# A nanobody on the charged face of a four-helix bundle

A lone aspartate stood out among the lysines, arginines and small hydrophobic patches of this largely helical site. The target was a four-helix bundle protein from Bacteroidota, and the binder was a nanobody (VHH).

Target sequence: MFDFEKLDVYTVVKDQNNKVIRFLNSNQEIDALLKDYWKKSSLSSVLNLAGGTGRKNTEEKKDFLISARDNIFECASILQTIKDLEWVDEILYQELYEGYEKASKMLLGMYRSYNKREYERQPVPQEENFNL

Starting nanobody: QVQLQESGGGLVQAGGSLRLSCAAAGQTDFEYVPGWFRQAPGKEREFVGTMSEGIDKTYYADSVKGRFIISRDNAKNTVYLQMNSLKPEDTAVYYCAAAAQASKDPEEYDYWGQGTQVTVSS

Predicted complex (target, then binder):
């Protein structure tokens, strides 16, 4: 079992990506360039989250979480454009919007958890060991 | 940033029921996973249960499975622990906690309440 498979947020982000890919593959109205950007950002959110779980360094884990969340924001922004151009129905729009909002909050929660543990685990200054 | 407060503890006879509440206050711009733990005198803190609403799954310790039920009221930002068929062995201080991911490990939980005493008499 891969480490990312243990994360609830991985399930959420992966399922969101699958919904977007299915929607875009069956849609004939959306501009091809916009489809490509949305697919890339959506997949990148999944891959950054998964890749981050493989790092031992907490700062690298946090950097991957930031990158995953940045891609979620890009997707949410693209979704707004798709809605404004009337290329998505209201039911699907609400479903995708709620999925992005949930993913964003979960990724922020993970980021804050790493920060809190890092501060609480800061080394206590050790007695100086010196050779006279 | 997140403050947790348990309530609903008390004294109850064996076989009875009790419902604990855990109210969350503070920042709401992130998601957290609630957990329940307990600590009897002279023992280590032990896992009771956790609820991952993101994937609609709830997990329980074997010792309480089938007797305890975790539920959540998002409108009140409150998590409940319904404790049925209580036994003297359930006597402990009960803690609610919050984490980024569901876990049985108390070290994975970033925020903790102060605890509420539950005493089950014979």
């Amino acid at each position: 079992m891969f480490d990312f498979e243990k994360l609830d947020v991985y399930t959420v982000v992966k399922d969101q990506n699958n919904k977007v890919i299915r929607f875009l593959n069956s849609n004939q109205e959306i501009d091809a360039l916009l489809k490509d950007y949305w697919k890339k950002s959506s997949l990148s959110s999944v891959l950054n989250l998964a890749g981050g779980t493989g790092r031992k360094n907490t700062e690298e884990k946090k950097d991957f979480l930031i990158s995953a969340r940045d891609n979620i924001f890009e997707c949410a922004s693209i979704l707004q454009t798709i809605k404004d151009l009337e290329w998505v129905d209201e039911i699907l729009y609400q479903e995708l919007y709620e999925g992005y909002e949930k993913a964003s909050k979960m990724l922020l929660g993970m980021y804050r958890s790493y920060n809190k543990r890092e501060y609480e685990r800061q080394p206590v200054p050790q007695e100086e060991n010196f050779n006279l | 940033q997140v403050q947790l407060q348990e309530s609903g503890g008390g004294l109850v006879q064996a076989g009875g029921s009790l419902r604990l509440s855990c109210a969350a206050a503070g920042q709401t711009d992130f998601e957290y996973v609630p957990g329940w733990f307990r600590q009897a005198p002279g023992k280590e803190r032990e896992f009771v249960g956790t609820m991952s609403e993101g994937i609609d799954k709830t997990y329980y310790a074997d010792s309480v499975k089938g007797r305890f039920i975790i539920s959540r009221d998002n409108a009140k930002n409150t998590v409940y622990l319904q404790m049925n068929s209580l036994k003297p062995e359930d006597t402990a201080v009960y803690y609610c906690a919050a984490a980024a991911q569901a876990s049985k490990d108390p070290e994975e939980y970033d925020y903790w309440g102060q605890g509420t005493q539950v005493t089950v008499s014979s």

However plausible they seem, all the structures and binding effects described here were computed, not measured. Each trial made one swap in the nanobody and was compared with the baseline, the best design up to that point. Numbering is sequential along each chain and follows no antibody scheme.

## 1. Ala102→Thr

Ala102, in CDR3, only grazed the target's aspartate, Asp8. The swap ranked better and entered the baseline. Threonine packed against Asp8 and hydrogen-bonded to it through both backbone and side chain. This probably outweighed the loss of the binder's hydrogen bonds from Ser52 to Asp8 and from Gln101 to the Asp8 backbone, and of Ile55's contact with target Thr11.

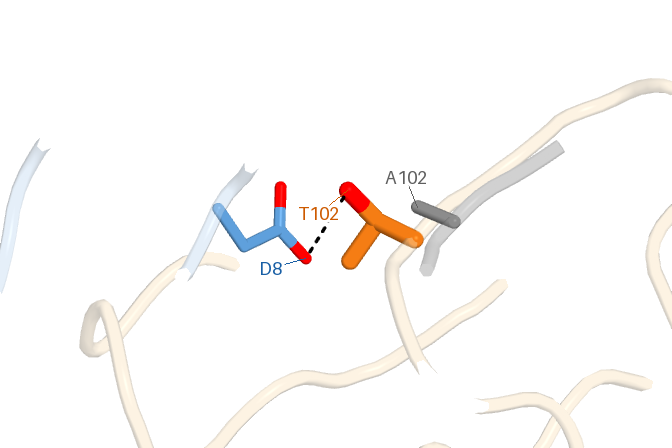
Ala102→Thr beside target Asp8, with the old side chain gray, the new one orange and the target blue. Each close-up shows one of several predicted models, with close polar atoms joined by dashes; the discussion ignores those that don't recur across predictions.

## 2. Phe30→Thr

Phe30 of CDR1 lay against target Leu108, Gly109 and Arg112. Threonine ranked about level, and the baseline stood. The smaller residue reached the same partners, suggesting that this patch did not require an aromatic ring.

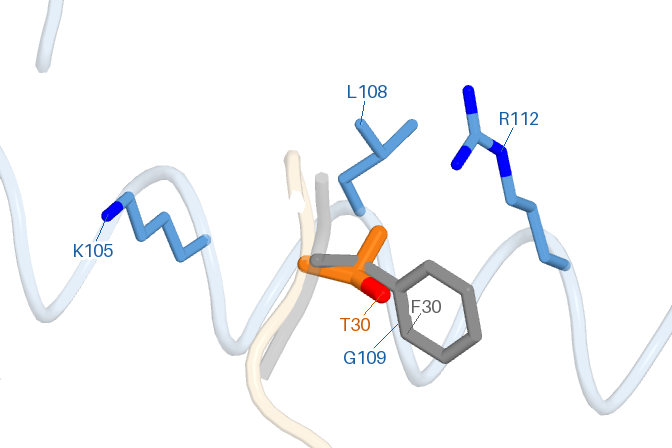
Phe30→Thr with target Lys105, Leu108, Gly109 and Arg112.

## 3. Ile55→Lys

In CDR2, Ile55 rested on target Asp8. Lysine came out far behind in the prediction. It lay against target Thr11 and formed no salt bridge with Asp8. Binder Ser52 and Gln101 gained hydrogen bonds to the aspartate, while Thr102 stopped packing on it. These mixed changes explain little, though added positive charge may have suited this basic surface poorly.

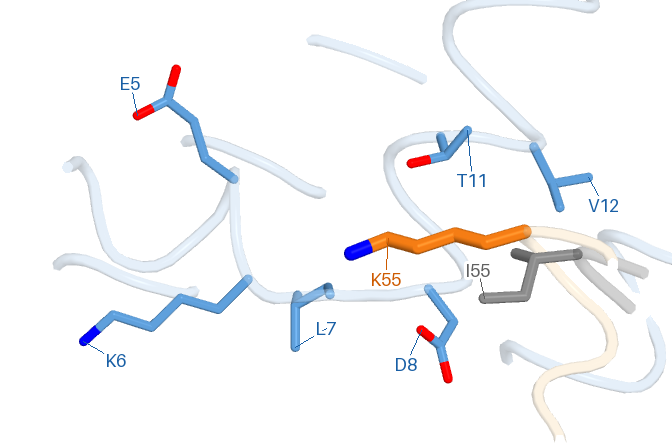
Ile55→Lys among target residues including Asp8, Thr11 and Val12.

## 4. Ser52→Asp

Ser52 of CDR2 made only glancing contact with target Asp8 in this baseline. The variant ranked far worse, and no reliable bound arrangement emerged. Repulsion between neighbouring carboxylates is a plausible cause.

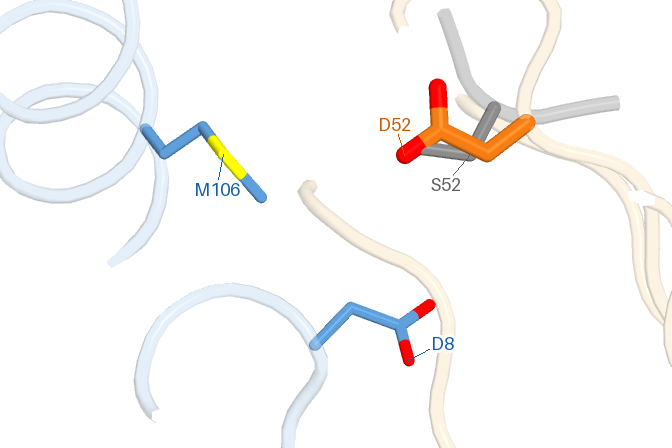
Ser52→Asp with target Asp8 and Met106.

## 5. Val33→Asn

Val33, in CDR1, had no consistent contact with the target. Asparagine came out ahead in the prediction and joined Thr102 in the baseline. It found no steady partner either, so its effect was probably indirect. The binder recovered the Ser52 bond to target Asp8, the Gln101 bond to that residue's backbone and the packing of Ile55 on target Thr11. Thr102 gave up its backbone bond and packing with Asp8.

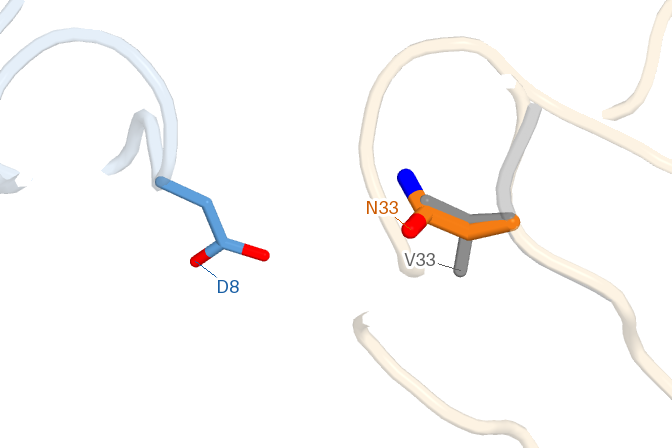
Val33→Asn shown with target Asp8.

## 6. Asp110→Trp

Asp110 of CDR3 formed a salt bridge with target Arg117, hydrogen-bonded to Ser113, and lay against Ser113 and Lys116. With tryptophan, the design ranked far worse. The ring kept the packing but made neither polar interaction, and binder Glu108 lost its backbone hydrogen bond to Arg117. Surface contact apparently could not replace the carboxylate.

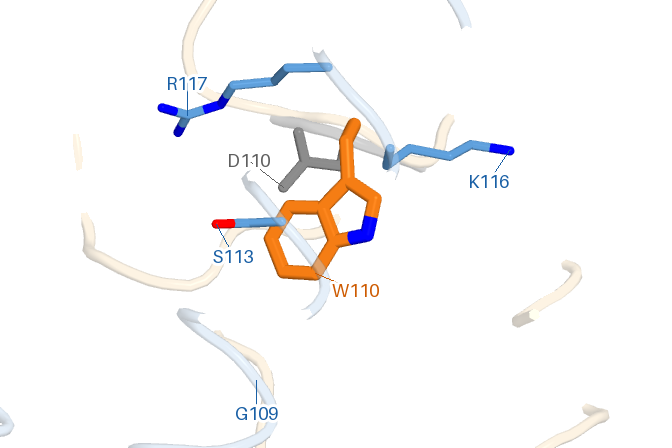
Asp110→Trp with target Gly109, Ser113, Lys116 and Arg117.

## 7. Thr28→Asp

Thr28 sat in CDR1 without a regular partner on the target. The ranking was essentially unchanged, and threonine stayed. Aspartate also made no lasting contact, suggesting that negative charge adds little without a partner in reach.

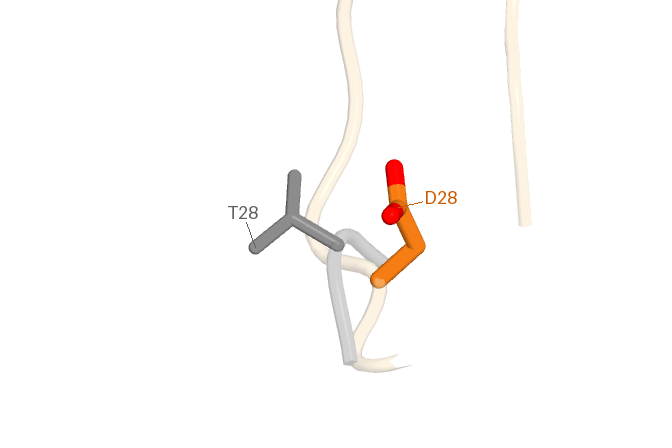
Thr28→Asp, with no target residue near enough to draw.

## 8. Asp29→Trp

Asp29 linked CDR1 to target Arg112 through a salt bridge. The swap ranked worse. Tryptophan found no stable contact, and neighbouring Phe30 came away from target Leu108, Gly109 and Arg112. Binder Glu31 took over the pairing with Arg112, and Ala100 reached target Gly109, but these gains seemingly did not repay the disturbance to the loop.

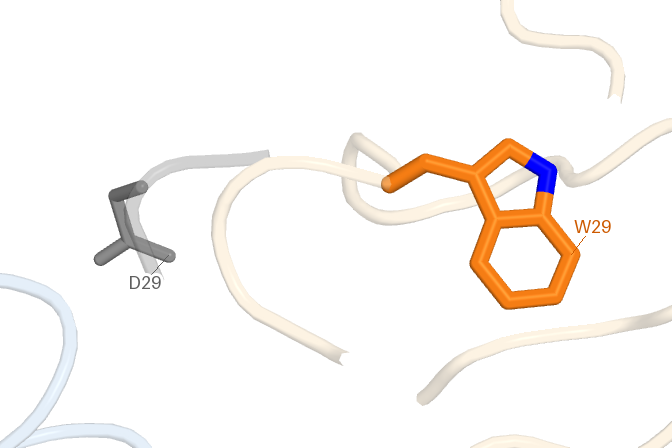
Asp29→Trp, with the old binder laid onto the new pose and no target residue close enough to show.

## 9. Gln101→Asp

Gln101 of CDR3 hydrogen-bonded to the backbone of target Lys6 and Asp8 and to the Asp8 side chain, while packing against Leu7 and Asp8. Aspartate fell far behind in the prediction, and the binder could not be placed with confidence. A shorter side chain that cannot donate hydrogen bonds would probably break this network, besides repelling Asp8.

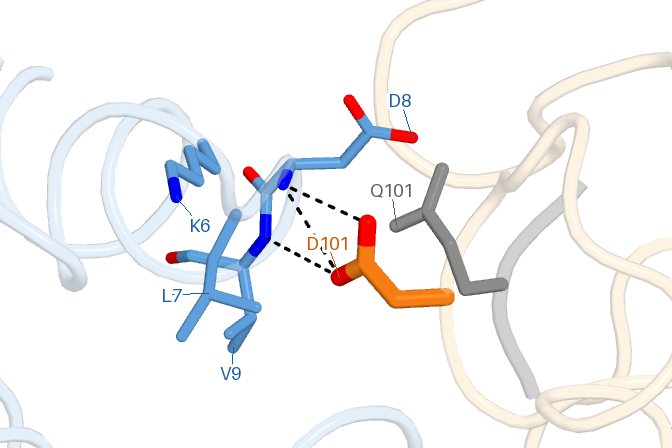
Gln101→Asp with target Lys6, Leu7, Asp8 and Val9.

## 10. Asp29→Tyr

The baseline still held CDR1's Asp29, paired with target Arg112. Tyrosine ranked worse. It made no steady contact, and the binder shifted: Phe30 left target Leu108, Gly109 and Arg112 for Lys105, while binder Glu31 paired with Arg112. As with tryptophan, a bulky ring here appeared to unsettle the loop while contributing nothing itself.

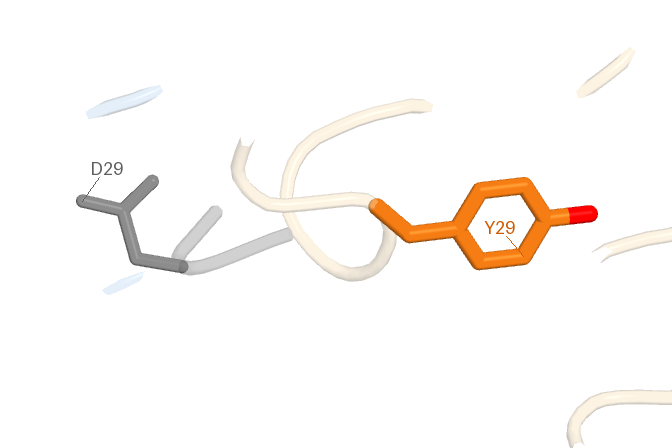
Asp29→Tyr, with the old binder superimposed on the new pose and no target residue within drawing range.

## 11. Glu31→Trp

Glu31 of CDR1 lay against target Lys105 and Met106, and its backbone hydrogen-bonded to that of Lys105. Tryptophan came out about even and was not kept. It lacked the backbone bond but extended the packing to target Lys102, so loss and gain may have cancelled.

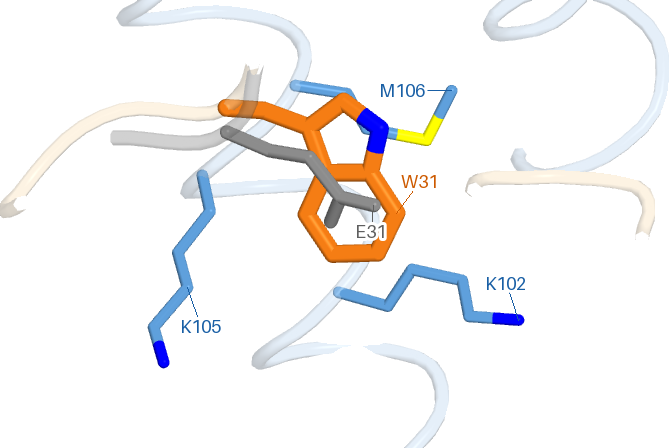
Glu31→Trp with target Lys102, Lys105 and Met106.

## 12. Asp110→Ala

This swap shortened CDR3's Asp110, the partner of target Ser113, Lys116 and Arg117, to a methyl side chain. The result ranked far worse. Alanine retained only the Lys116 contact, and the backbone bond from binder Glu108 to Arg117 again disappeared. Since a small residue fared like a large one, the missing carboxylate was the likelier cause than crowding.

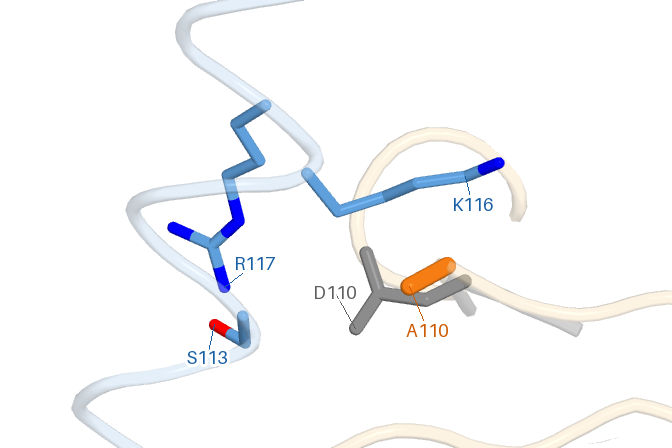
Asp110→Ala with target Ser113, Lys116 and Arg117.

## 13. Asp110→Gly

Glycine removed altogether the CDR3 side chain that bonded to target Ser113 and Arg117. The design came out far behind in the prediction. Gly110 merely brushed target Lys116 and Glu120, and binder Glu108 once more lost its backbone bond to Arg117. All three replacements suggested that the aspartate both engaged the target and positioned the adjacent loop.

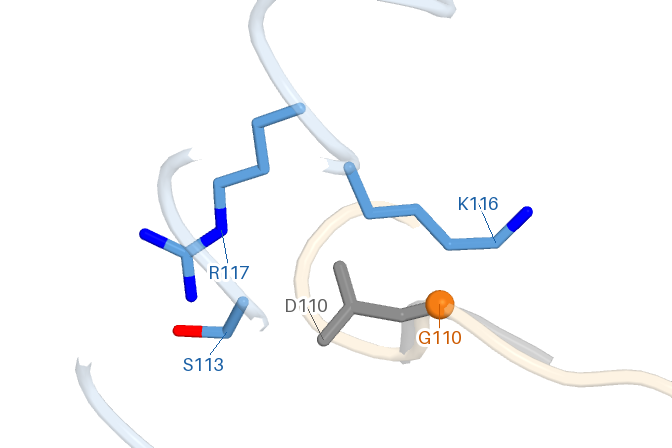
Asp110→Gly with target Ser113, Lys116 and Arg117.

## 14. Gly54→Arg

Gly54 of CDR2 used its backbone to hydrogen-bond to target Lys102. Arginine ranked far worse. It packed against target Lys102 and Met106 in place of that bond. Binder Ser52 lost its hold on target Asp8, although Thr102 gained a backbone bond there. Bulk, positive charge beside a lysine, or reduced backbone freedom could each have contributed.

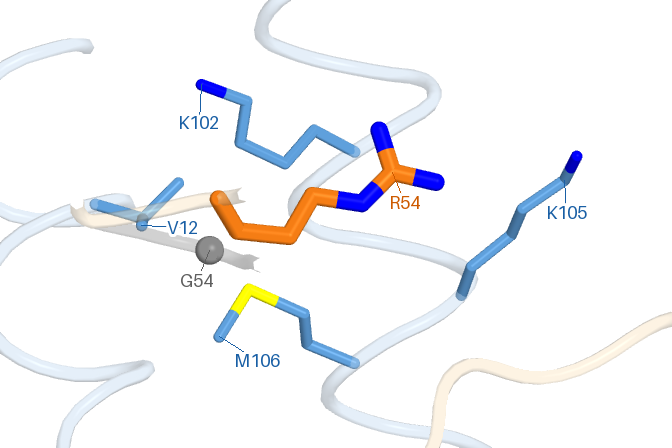
Gly54→Arg with target Val12, Lys102, Lys105 and Met106.

## 15. Ala100→Leu

The methyl group of Ala100, in CDR3, sat against target Met110. Leucine left the design far behind in the prediction, with no dependable model of the complex. Although leucine suits methionine chemically, there was probably too little room for it.

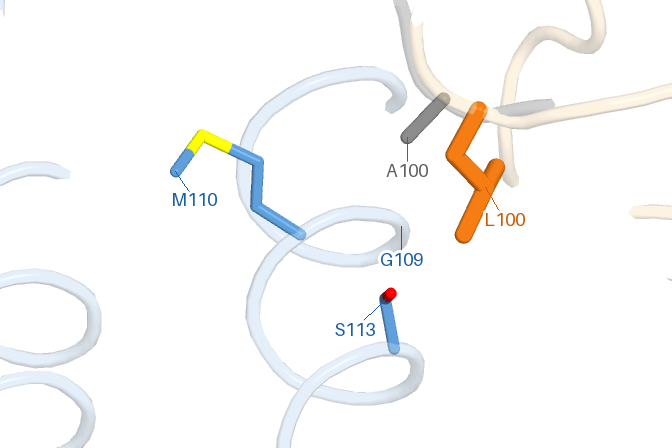
Ala100→Leu with target Gly109, Met110 and Ser113.

## 16. Tyr111→Asn

Tyr111 of CDR3 leaned on target Lys116. The asparagine variant ranked worse, and its shorter side chain scarcely reached the lysine. An aromatic ring can cover the hydrocarbon stem of lysine, which a small amide presumably could not.

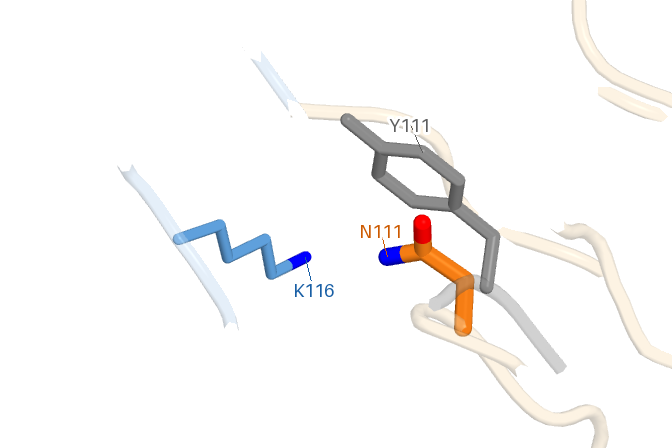
Tyr111→Asn beside target Lys116.

## 17. Glu53→Trp

Glu53 of CDR2 only skimmed target Lys102. Tryptophan ranked better and was carried into the baseline. It had no steady target contact itself, but the binder shifted. Phe30 moved from target Leu108 and Gly109 to Lys102 and Lys105, binder Glu31 reached Leu108, and Asp29 exchanged its salt bridge with target Arg112 for one with Lys105. The benefit may have come from this reseating of CDR1, though the contacts do not show how tryptophan caused it.

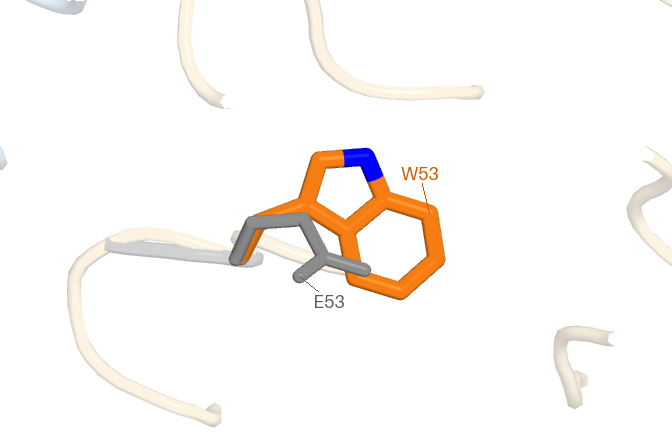
Glu53→Trp, with no target residue near enough to appear.

## 18. Asp29→Gln

Asp29 of CDR1 now paired with target Lys105. Glutamine ranked about the same, so aspartate remained. The amide hardly touched Lys105, implying that this salt bridge contributed little. The earlier penalties at this position may have reflected aromatic bulk or the different pose, in which the partner was Arg112.

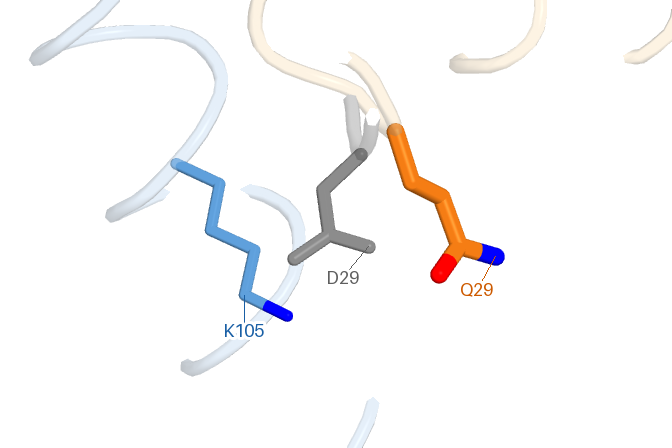
Asp29→Gln beside target Lys105.

## The final design and the target's preferences

The best design carried Val33→Asn + Glu53→Trp + Ala102→Thr. It ranked far better than the start, and its interface was predicted with confidence.

Final nanobody: QVQLQESGGGLVQAGGSLRLSCAAAGQTDFEYNPGWFRQAPGKEREFVGTMSWGIDKTYYADSVKGRFIISRDNAKNTVYLQMNSLKPEDTAVYYCAAAAQTSKDPEEYDYWGQGTQVTVSS

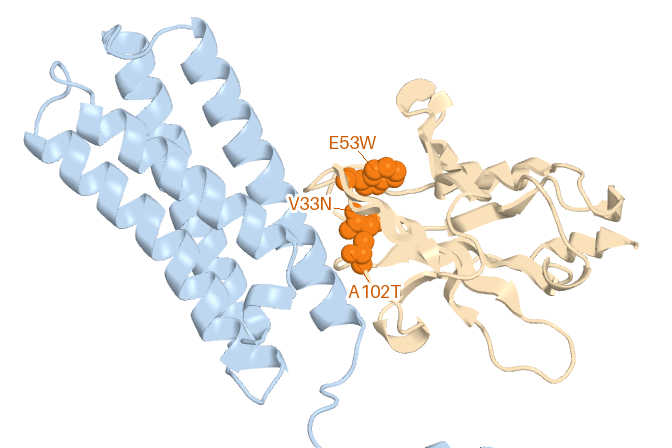
The final complex, with the target pale blue, the binder pale orange and the side chains that differ from the start as orange spheres.

Around target Asp8, the predictions favored neutral hydrogen-bond donors, supplied by binder Ser52, Gln101 and Thr102, with hydrophobic Ile55 alongside. Facing target Ser113 and Arg117, they favored a carboxylate at binder position 110, accompanied by Glu108 and by the ring of Tyr111 on target Lys116. Small residues were preferred at binder positions 54 and 100.

CDR1 was more tolerant, accepting threonine at 30 and tryptophan at 31. Binder Asn33 and Trp53 were favored without steady contacts of their own, so positions beside the interface also counted.

The predictions argued against aspartate in place of the donors at binder positions 52 and 101, long basic side chains at 54 and 55, added bulk at 100, aromatic rings at 29, a small amide at 111 and loss of the carboxylate at 110.